# Designing a minibinder against RNA 2',3'-cyclic phosphodiesterase

The target is RNA 2',3'-cyclic phosphodiesterase from Thermodesulfobacteriales.

Target sequence: MIRCFLAIALPERIKEILAGLQKELKTIGANVRWVRPDGFHLTLKFFGNIPEEKLPALVRATEKAKDDFNPFELSLSGLGFFPEKGPPRVIWVGLSGELEPLLALQRRLEKAFKKVGFPPEKRPFHPHLTLGRVKESRGTGKLKELAGKLKIPAESFRVERLTFYRSVLHPEGAVYSVLEEVEL

Starting binder sequence: MLTEDEREIIARLAAIDNPEELLEAIDIRVFALAFERGEDSGDSPLYRIMSRFMDEADRRLDRLAQ

Computed backbone of the complex, before any changes:
């Protein structure tokens, strides 16, 4: 049994930007569980614990789903909070650029995975990159104030592959390793 | 009273035993429904659902790290 998910990996330069934003926000000292840099990726589908023998079928389904897609470009957009009004619980960075291919690809993947026994997500995909999750509301006003002053580089990156990751839970958090990659 | 969508989200989140997976599922499912509804306030049922399961995931992660 392996715990598995499909995601878009981020280039190191994008991860460095996200980590830099976290570093700035950490200066407030709010009680936040910050996403570890190794955890920066755009998740497309969680499969949970699966028999290792199931992975080839998921890879084949992914190969078929991506056939009509070319590599596309995404950009970092703005820093956001959820909820937007009141004490936030999630701190995130938005995505822009070629969102239409991304959303279409995600929908195609959900259809393909349904055929091999993985129920589709019913809601529209809302792509974003989580930086941290707030544990307590203390200090979050200053956190939002600083976030409003931060400049996020409008850095772009090319989506050229989809990556199957194994997740292993350690005391320090999840550790990820690559199982398979699918080129666009 | 909870809507059908909110009940479905609770059922799906409650079935997740891995706390890191639970946190990502909250991001995907609660964000999607909140965005679809145009909800941006901490007073909503979605905020309460999110808070409940985030607190649960945090407790599991904190115990694991000790």
């Amino acid at each position: 049994m392996i715990r598995c998910f499909l995601a878009i990996a981020l280039p190191e330069r994008i991860k460095e930007i996200l980590a830099g934003l976290q570093k700035e926000l950490k200066t407030i000292g709010a009680n936040v569980r910050w996403v570890r840099p190794d955890g920066f990726h755009l998740t497309l589908k969680f499969f949970g614990n699966i028999p290792e023998e199931k992975l080839p079928a998921l890879v084949r389904a992914t190969e078929k789903a991506k056939d009509d897609f070319n590599p596309f470009e995404l950009s970092l957009s703005g820093l956001g909070f959820f909820p937007e009004k009141g004490p936030p619980r999630v701190i995130w960075v938005g995505l822009s650029g070629e969102l239409e291919p991304l959303l279409a690809l995600q929908r195609r993947l959900e259809k393909a995975f349904k055929k091999v026994g993985f129920p589709p997500e019913k809601r529209p995909f809302h792509p974003h990159l989580t930086l941290g999750r707030v544990k307590e509301s203390r200090g979050t006003g200053k956190l939002k104030e600083l976030a409003g002053k931060l400049k996020i580089p409008a850095e772009s990156f090319r989506v050229e592959r989809l990556t199957f990751y194994r997740s292993v839970l350690h005391p320090e958090g999840a550790v990820y390793s690559v199982l398979e990659e699918v080129e666009l | 009273m909870l809507t059908e969508d909110e009940r479905e989200i609770i059922a799906r989140l409650a079935a997740i035993d891995n706390p890191e997976e639970l946190l990502e599922a909250i991001d995907i499912r609660v964000f999607a429904l909140a965005f679809e509804r145009g909800e941006d306030s901490g007073d909503s049922p979605l905020y309460r659902i999110m808070s409940r399961f985030m607190d649960e995931a945090d407790r599991r992660l904190d115990r694991l790290a000790q």

Every structure and binding outcome here is computed, and none comes from measurement.

## 1. Phe31Tyr/Ala32Leu

With Phe31Tyr/Ala32Leu in the binder's second helix, predicted affinity falls, so the starting design remains the reference. Phe31 packs against target Phe82, Val90, Trp92 and His128, whereas tyrosine trades Phe82 and Val90 for His126. Its hydroxyl may suit this largely nonpolar patch poorly, although Leu32, which newly reaches target Pro124 and His126, could also contribute.

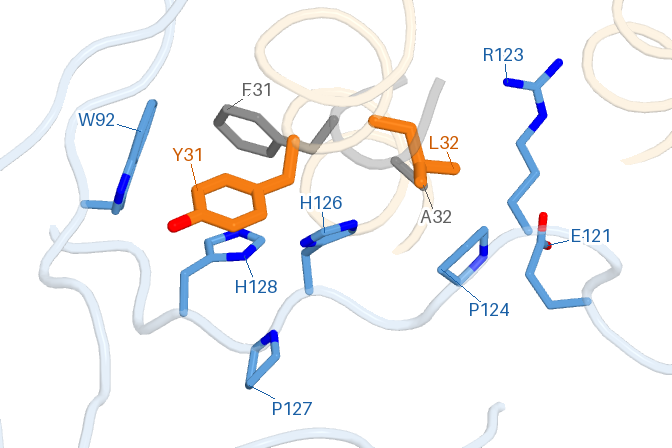
Phe31Tyr/Ala32Leu near target Trp92, Arg123 and His126, with old side chains gray, new ones orange and target residues blue. Throughout, dashed lines are the polar contacts of just the one model drawn; the description keeps to bonds found in a majority of the models.

## 2. Glu36Arg/Ser41Ala/Gly42Gln/Asp62Met

Glu36Arg/Ser41Ala/Gly42Gln/Asp62Met is predicted to bind much worse and is discarded. Ala41 gains contact with target Phe82, and Gln42 still hydrogen-bonds to the backbone of target Lys85. Uncharged Met62, however, gives up the third helix's aspartate salt bridges to target Arg33 and Lys135, a plausible cost.

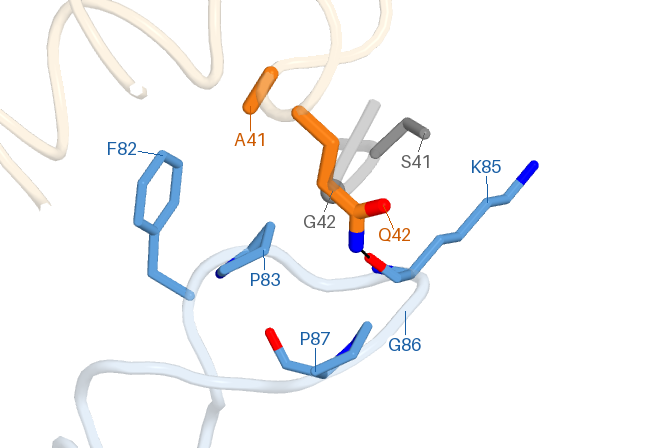
Gly42Gln and Ser41Ala beside target Phe82, Pro83 and Lys85.

## 3. Glu36Asp/Leu64Ser

The predicted effect of Glu36Asp/Leu64Ser is negative, and the reference stands. Asp36 rests against target Pro124, but near the binder's C-terminus, serine scarcely reaches the surface that Leu64 covers on target Leu169, His170 and Pro171. The lost nonpolar packing is the likelier cause.

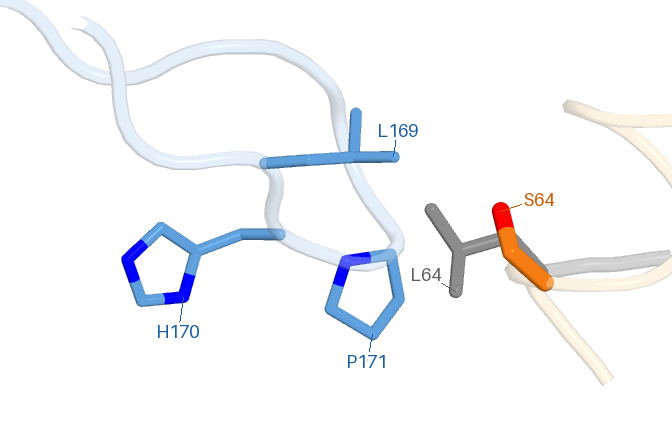
Leu64Ser beside target Leu169, His170 and Pro171.

## 4. Ile28Leu/Ser51Asp

Ile28Leu/Ser51Asp raises predicted affinity and becomes the reference. In the second helix, Leu28 settles against target Thr43 and Phe46, which isoleucine only grazes. In the third, Asp51 turns a hydrogen bond with target Arg89 into a salt bridge. Better fit, charge pairing or both may be responsible.

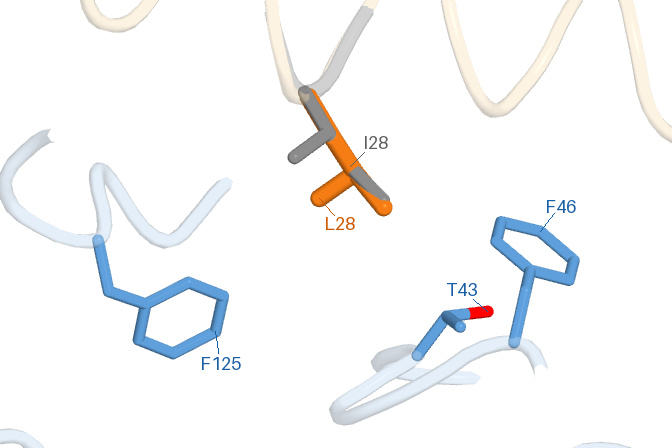
Ile28Leu near target Thr43, Phe46 and Phe125.

## 5. Glu24Arg/Arg37Thr

For Glu24Arg/Arg37Thr, computed binding goes down sharply, and the candidate is dropped. In the reference, Glu24 hydrogen-bonds to target His41 and Thr43 and lies against Phe46, while binder Arg37 has no consistent partner. The candidate cannot be placed reliably, so contacts do not reveal which substitution matters.

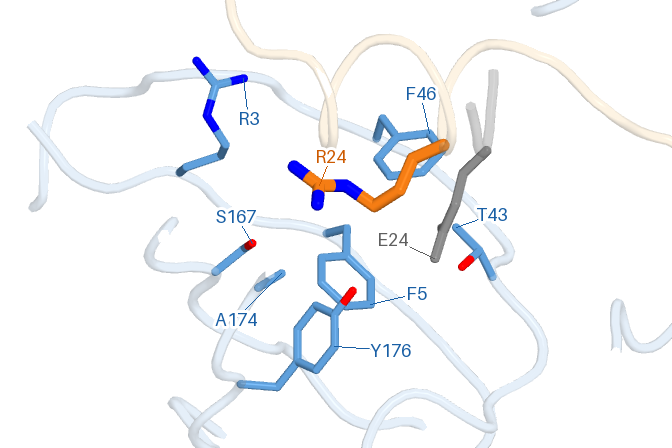
Glu24Arg, overlaid on the earlier design's pose, near target Phe5, Thr43 and Phe46.

## 6. Glu21Gln/Leu23Val/Arg29Lys/Met50Ala

Glu21Gln/Leu23Val/Arg29Lys/Met50Ala is expected to be a far weaker binder and is not kept. Val23 and Lys29 preserve contacts with target Arg133 and Glu121, respectively. Neutral Gln21 loses the salt bridge to target Arg3, and short Ala50 no longer reaches target Phe82 or Arg89. Either loss could be costly.

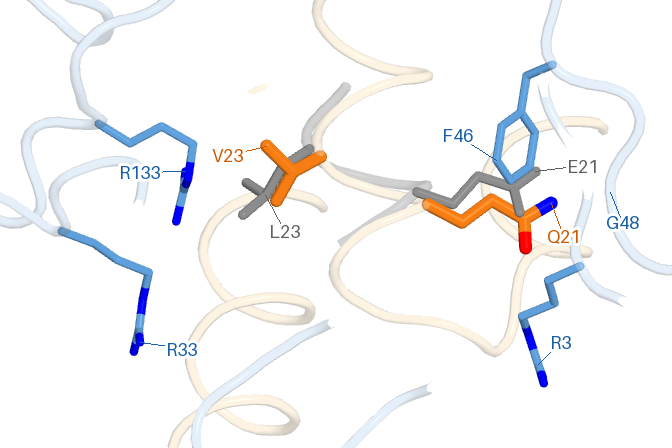
Glu21Gln and Leu23Val with target Arg3, Phe46 and Arg133.

## 7. Glu24Trp/Asp27Glu/Met54Tyr/Leu61Gln

Predicted affinity falls steeply with Glu24Trp/Asp27Glu/Met54Tyr/Leu61Gln, leaving the reference unchanged. In the reference, Asp27 bonds to target Thr130 and Arg133, and Met54 lies against target Arg89, Val90 and Arg133. Larger side chains may crowd the interface, but without a dependable pose this is conjecture.

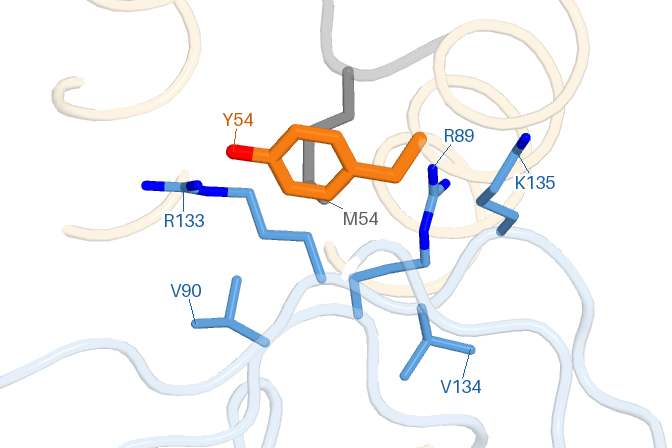
Met54Tyr, overlaid on the earlier design's pose, near target Arg89, Val90 and Arg133.

## 8. Glu8Phe/Asp40Leu/Leu61Tyr/Leu64Phe

Glu8Phe/Asp40Leu/Leu61Tyr/Leu64Phe has a large negative predicted effect and is set aside. Phe8 in the first helix and Leu40 in a loop forfeit salt bridges to target Arg123 and Lys85, respectively. Tyr61 extends to target Leu169, and Phe64 keeps the leucine's contacts. Binder Asp5 and Asp17 also lose their pairings with target Arg123 and Arg3, so the added bulk may fail to offset a broad loss of charge pairing.

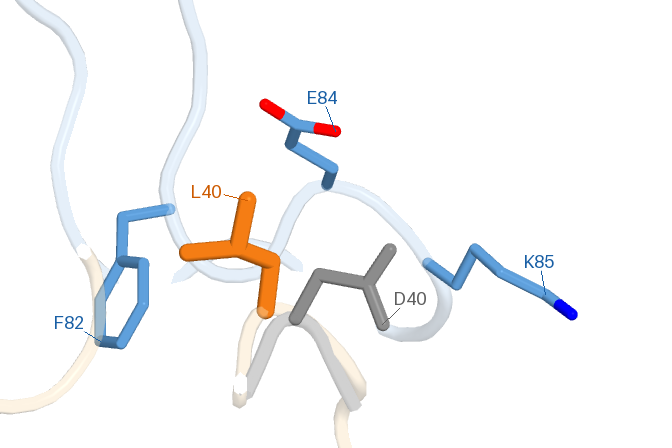
Asp40Leu beside target Phe82, Glu84 and Lys85.

## 9. Glu21Arg/Asp58Asn/Leu61Phe/Ala65Lys

Glu21Arg/Asp58Asn/Leu61Phe/Ala65Lys is predicted to bind far worse, so the reference holds. Arg21 loses the salt bridge to target Arg3, and Lys65 brings positive charge close to target Arg33. Asn58 meets that arginine with a hydrogen bond instead of a salt bridge, while Phe61 adds packing on target Leu169. The new positive charges probably suit these basic surroundings poorly.

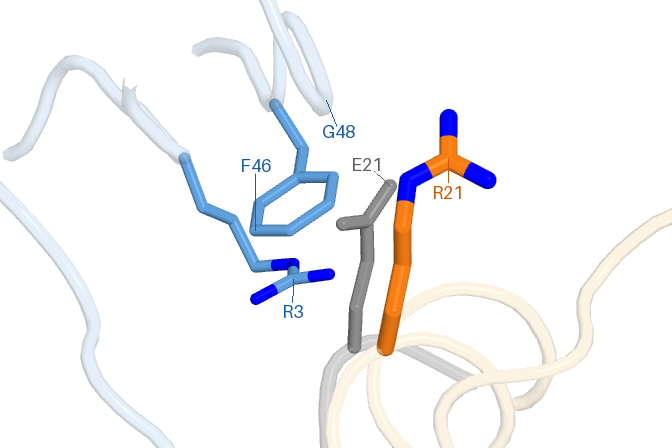
Glu21Arg near target Arg3, Phe46 and Gly48.

## 10. Asn18Asp/Glu24Arg/Tyr47Phe/Asp58Asn

With Asn18Asp/Glu24Arg/Tyr47Phe/Asp58Asn, computed binding goes up, and this candidate becomes the reference. Asp18, in the loop before the second helix, adds a salt bridge to target Arg3. Phe47 retains target Pro83 and exchanges Arg89 for Phe82, a natural partner for a nonpolar ring. Arg24 hydrogen-bonds to target His41 and Thr43 as glutamate does, and Asn58 to target Arg33. These last substitutions also appear in candidates 5 and 9, respectively, so their effects cannot be read apart from their companions.

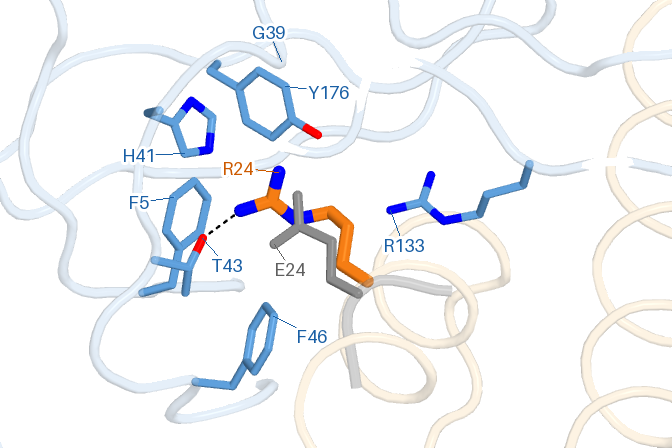
Glu24Arg among target Phe5, His41, Thr43 and Phe46.

## 11. Phe35Trp/Met54Glu

Phe35Trp/Met54Glu lowers predicted affinity greatly and is not retained. In the reference, Phe35 rests on target His126, and Met54 on target Arg89 and Arg133. Glutamate might seem suited to those arginines, but the candidate has no trustworthy pose. Lost methionine packing and crowding by tryptophan are both possible explanations.

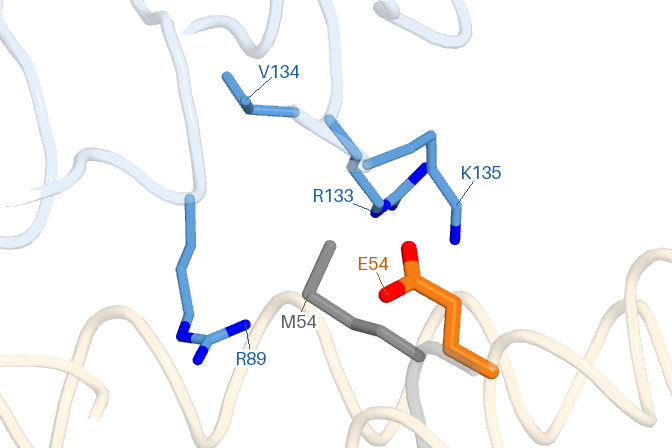
Met54Glu near target Arg89, Arg133 and Lys135.

## 12. Asp18Trp/Leu23Glu/Ala34Met/Gly42Ile

Asp18Trp/Leu23Glu/Ala34Met/Gly42Ile is expected to be a much weaker binder, and the reference stays. It removes the charge that pairs with target Arg3, puts an acid against target Arg133, enlarges the alanine touching target Phe82 and replaces a flexible loop glycine. The pose is too uncertain to separate these effects.

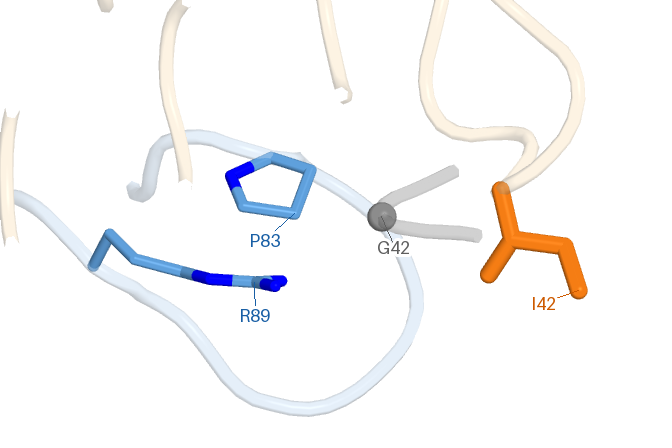
Gly42Ile, overlaid on the earlier design's pose, near target Pro83 and Arg89.

## 13. Ile16Val/Ala25Gln/Leu28Phe/Phe31Met

Ile16Val/Ala25Gln/Leu28Phe/Phe31Met is predicted to bind better and takes over as the reference. Phe28 keeps target Phe46 and Phe125 and also reaches Leu44 and Glu121, while Gln25 now packs against target Phe46. Met31 preserves the phenylalanine's contacts, suggesting that this site needs nonpolar bulk but not necessarily a ring. Val16 makes no lasting contact. Fuller packing around target Phe46 may explain the gain, though no substitution is isolated.

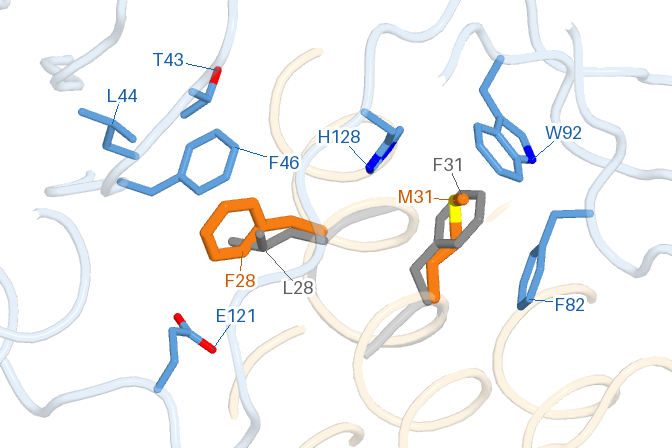
Phe31Met and Leu28Phe with target Leu44, Phe46, Phe82 and Trp92.

## 14. Glu36Ala/Glu39Asn/Asp40Gln/Leu46Phe

Glu36Ala/Glu39Asn/Asp40Gln/Leu46Phe leaves predicted affinity about the same and is not adopted. Binder positions 39 and 46 remain without steady contacts, and Ala36 only brushes target Pro124. Gln40 loses the aspartate's backbone bonds to target Glu84 and Lys85 and its salt bridge to Lys85, but also removes a like charge near Glu84. These effects may cancel, or the loop may contribute little.

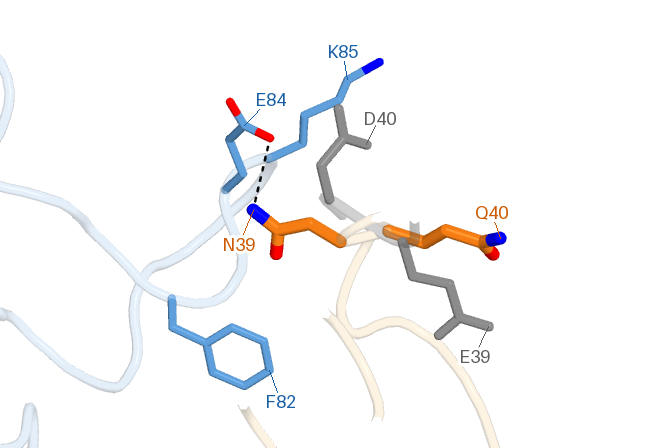
Asp40Gln and Glu39Asn near target Phe82, Glu84 and Lys85.

## 15. Leu23Glu/Leu61Gln

Computed binding goes down markedly for Leu23Glu/Leu61Gln, which is discarded. Glu23 gains a salt bridge to target Arg133, but Gln61 loses the leucine's contact with target Leu169, and salt bridges elsewhere rearrange. The new charge pair apparently cannot make up for replacing nonpolar side chains with polar ones.

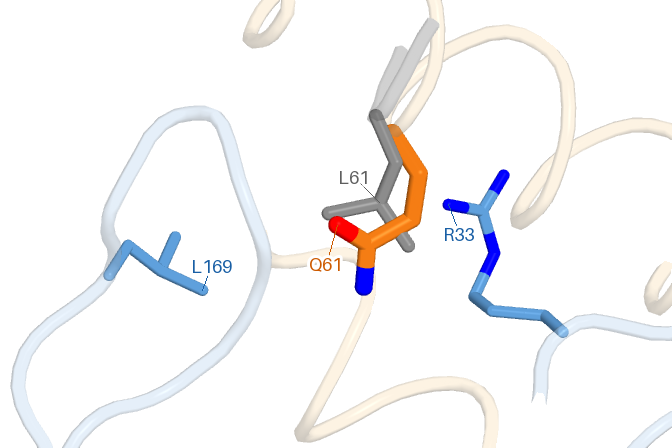
Leu61Gln beside target Arg33 and Leu169.

## What the predictions favor

The best design is candidate 13, which builds on candidates 4 and 10. It has a confidently modelled interface and is predicted to bind far better than the starting design.

Final binder sequence: MLTEDEREIIARLAAVDDPEELLRQIDFRVMALAFERGEDSGDSPLFRIMDRFMDEANRRLDRLAQ

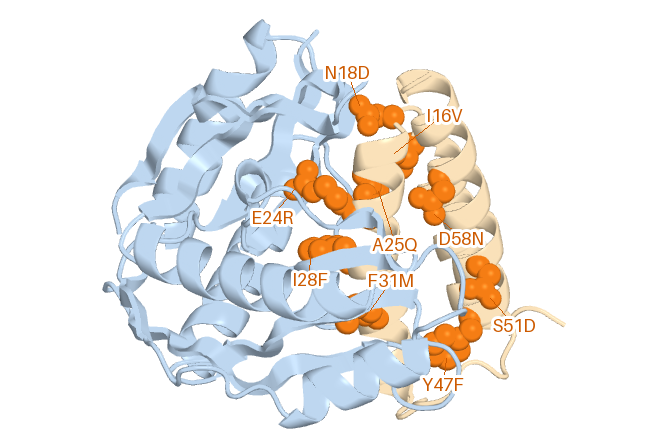
The final complex, with the target pale blue, the binder pale orange and side chains that differ from the start as orange spheres.

Since substitutions always come in groups, individual preferences are inferred. The predictions favor a nonpolar core, with binder Phe28 against target Phe46 and Phe125, Met31 against target Phe82, Val90 and Trp92, and Phe47 and Met50 against target Phe82. They also favor retaining methionine at binder position 54 and leucine at 23, 61 and 64.

Around this core, acidic binder residues meet basic target ones: Asp17, Asp18 and Glu21 pair with Arg3, Asp27 with Arg133, Asp51 and Asp55 with Arg89, and Asp62 with Arg33 and Lys135. Binder position 24 can hydrogen-bond to target Thr43 as either glutamate or arginine.

The predictions argue against placing positive charge beside target Arg3 or Arg33, removing the acid at binder position 21 or 62, and making packing residues small or polar, even where a new salt bridge results.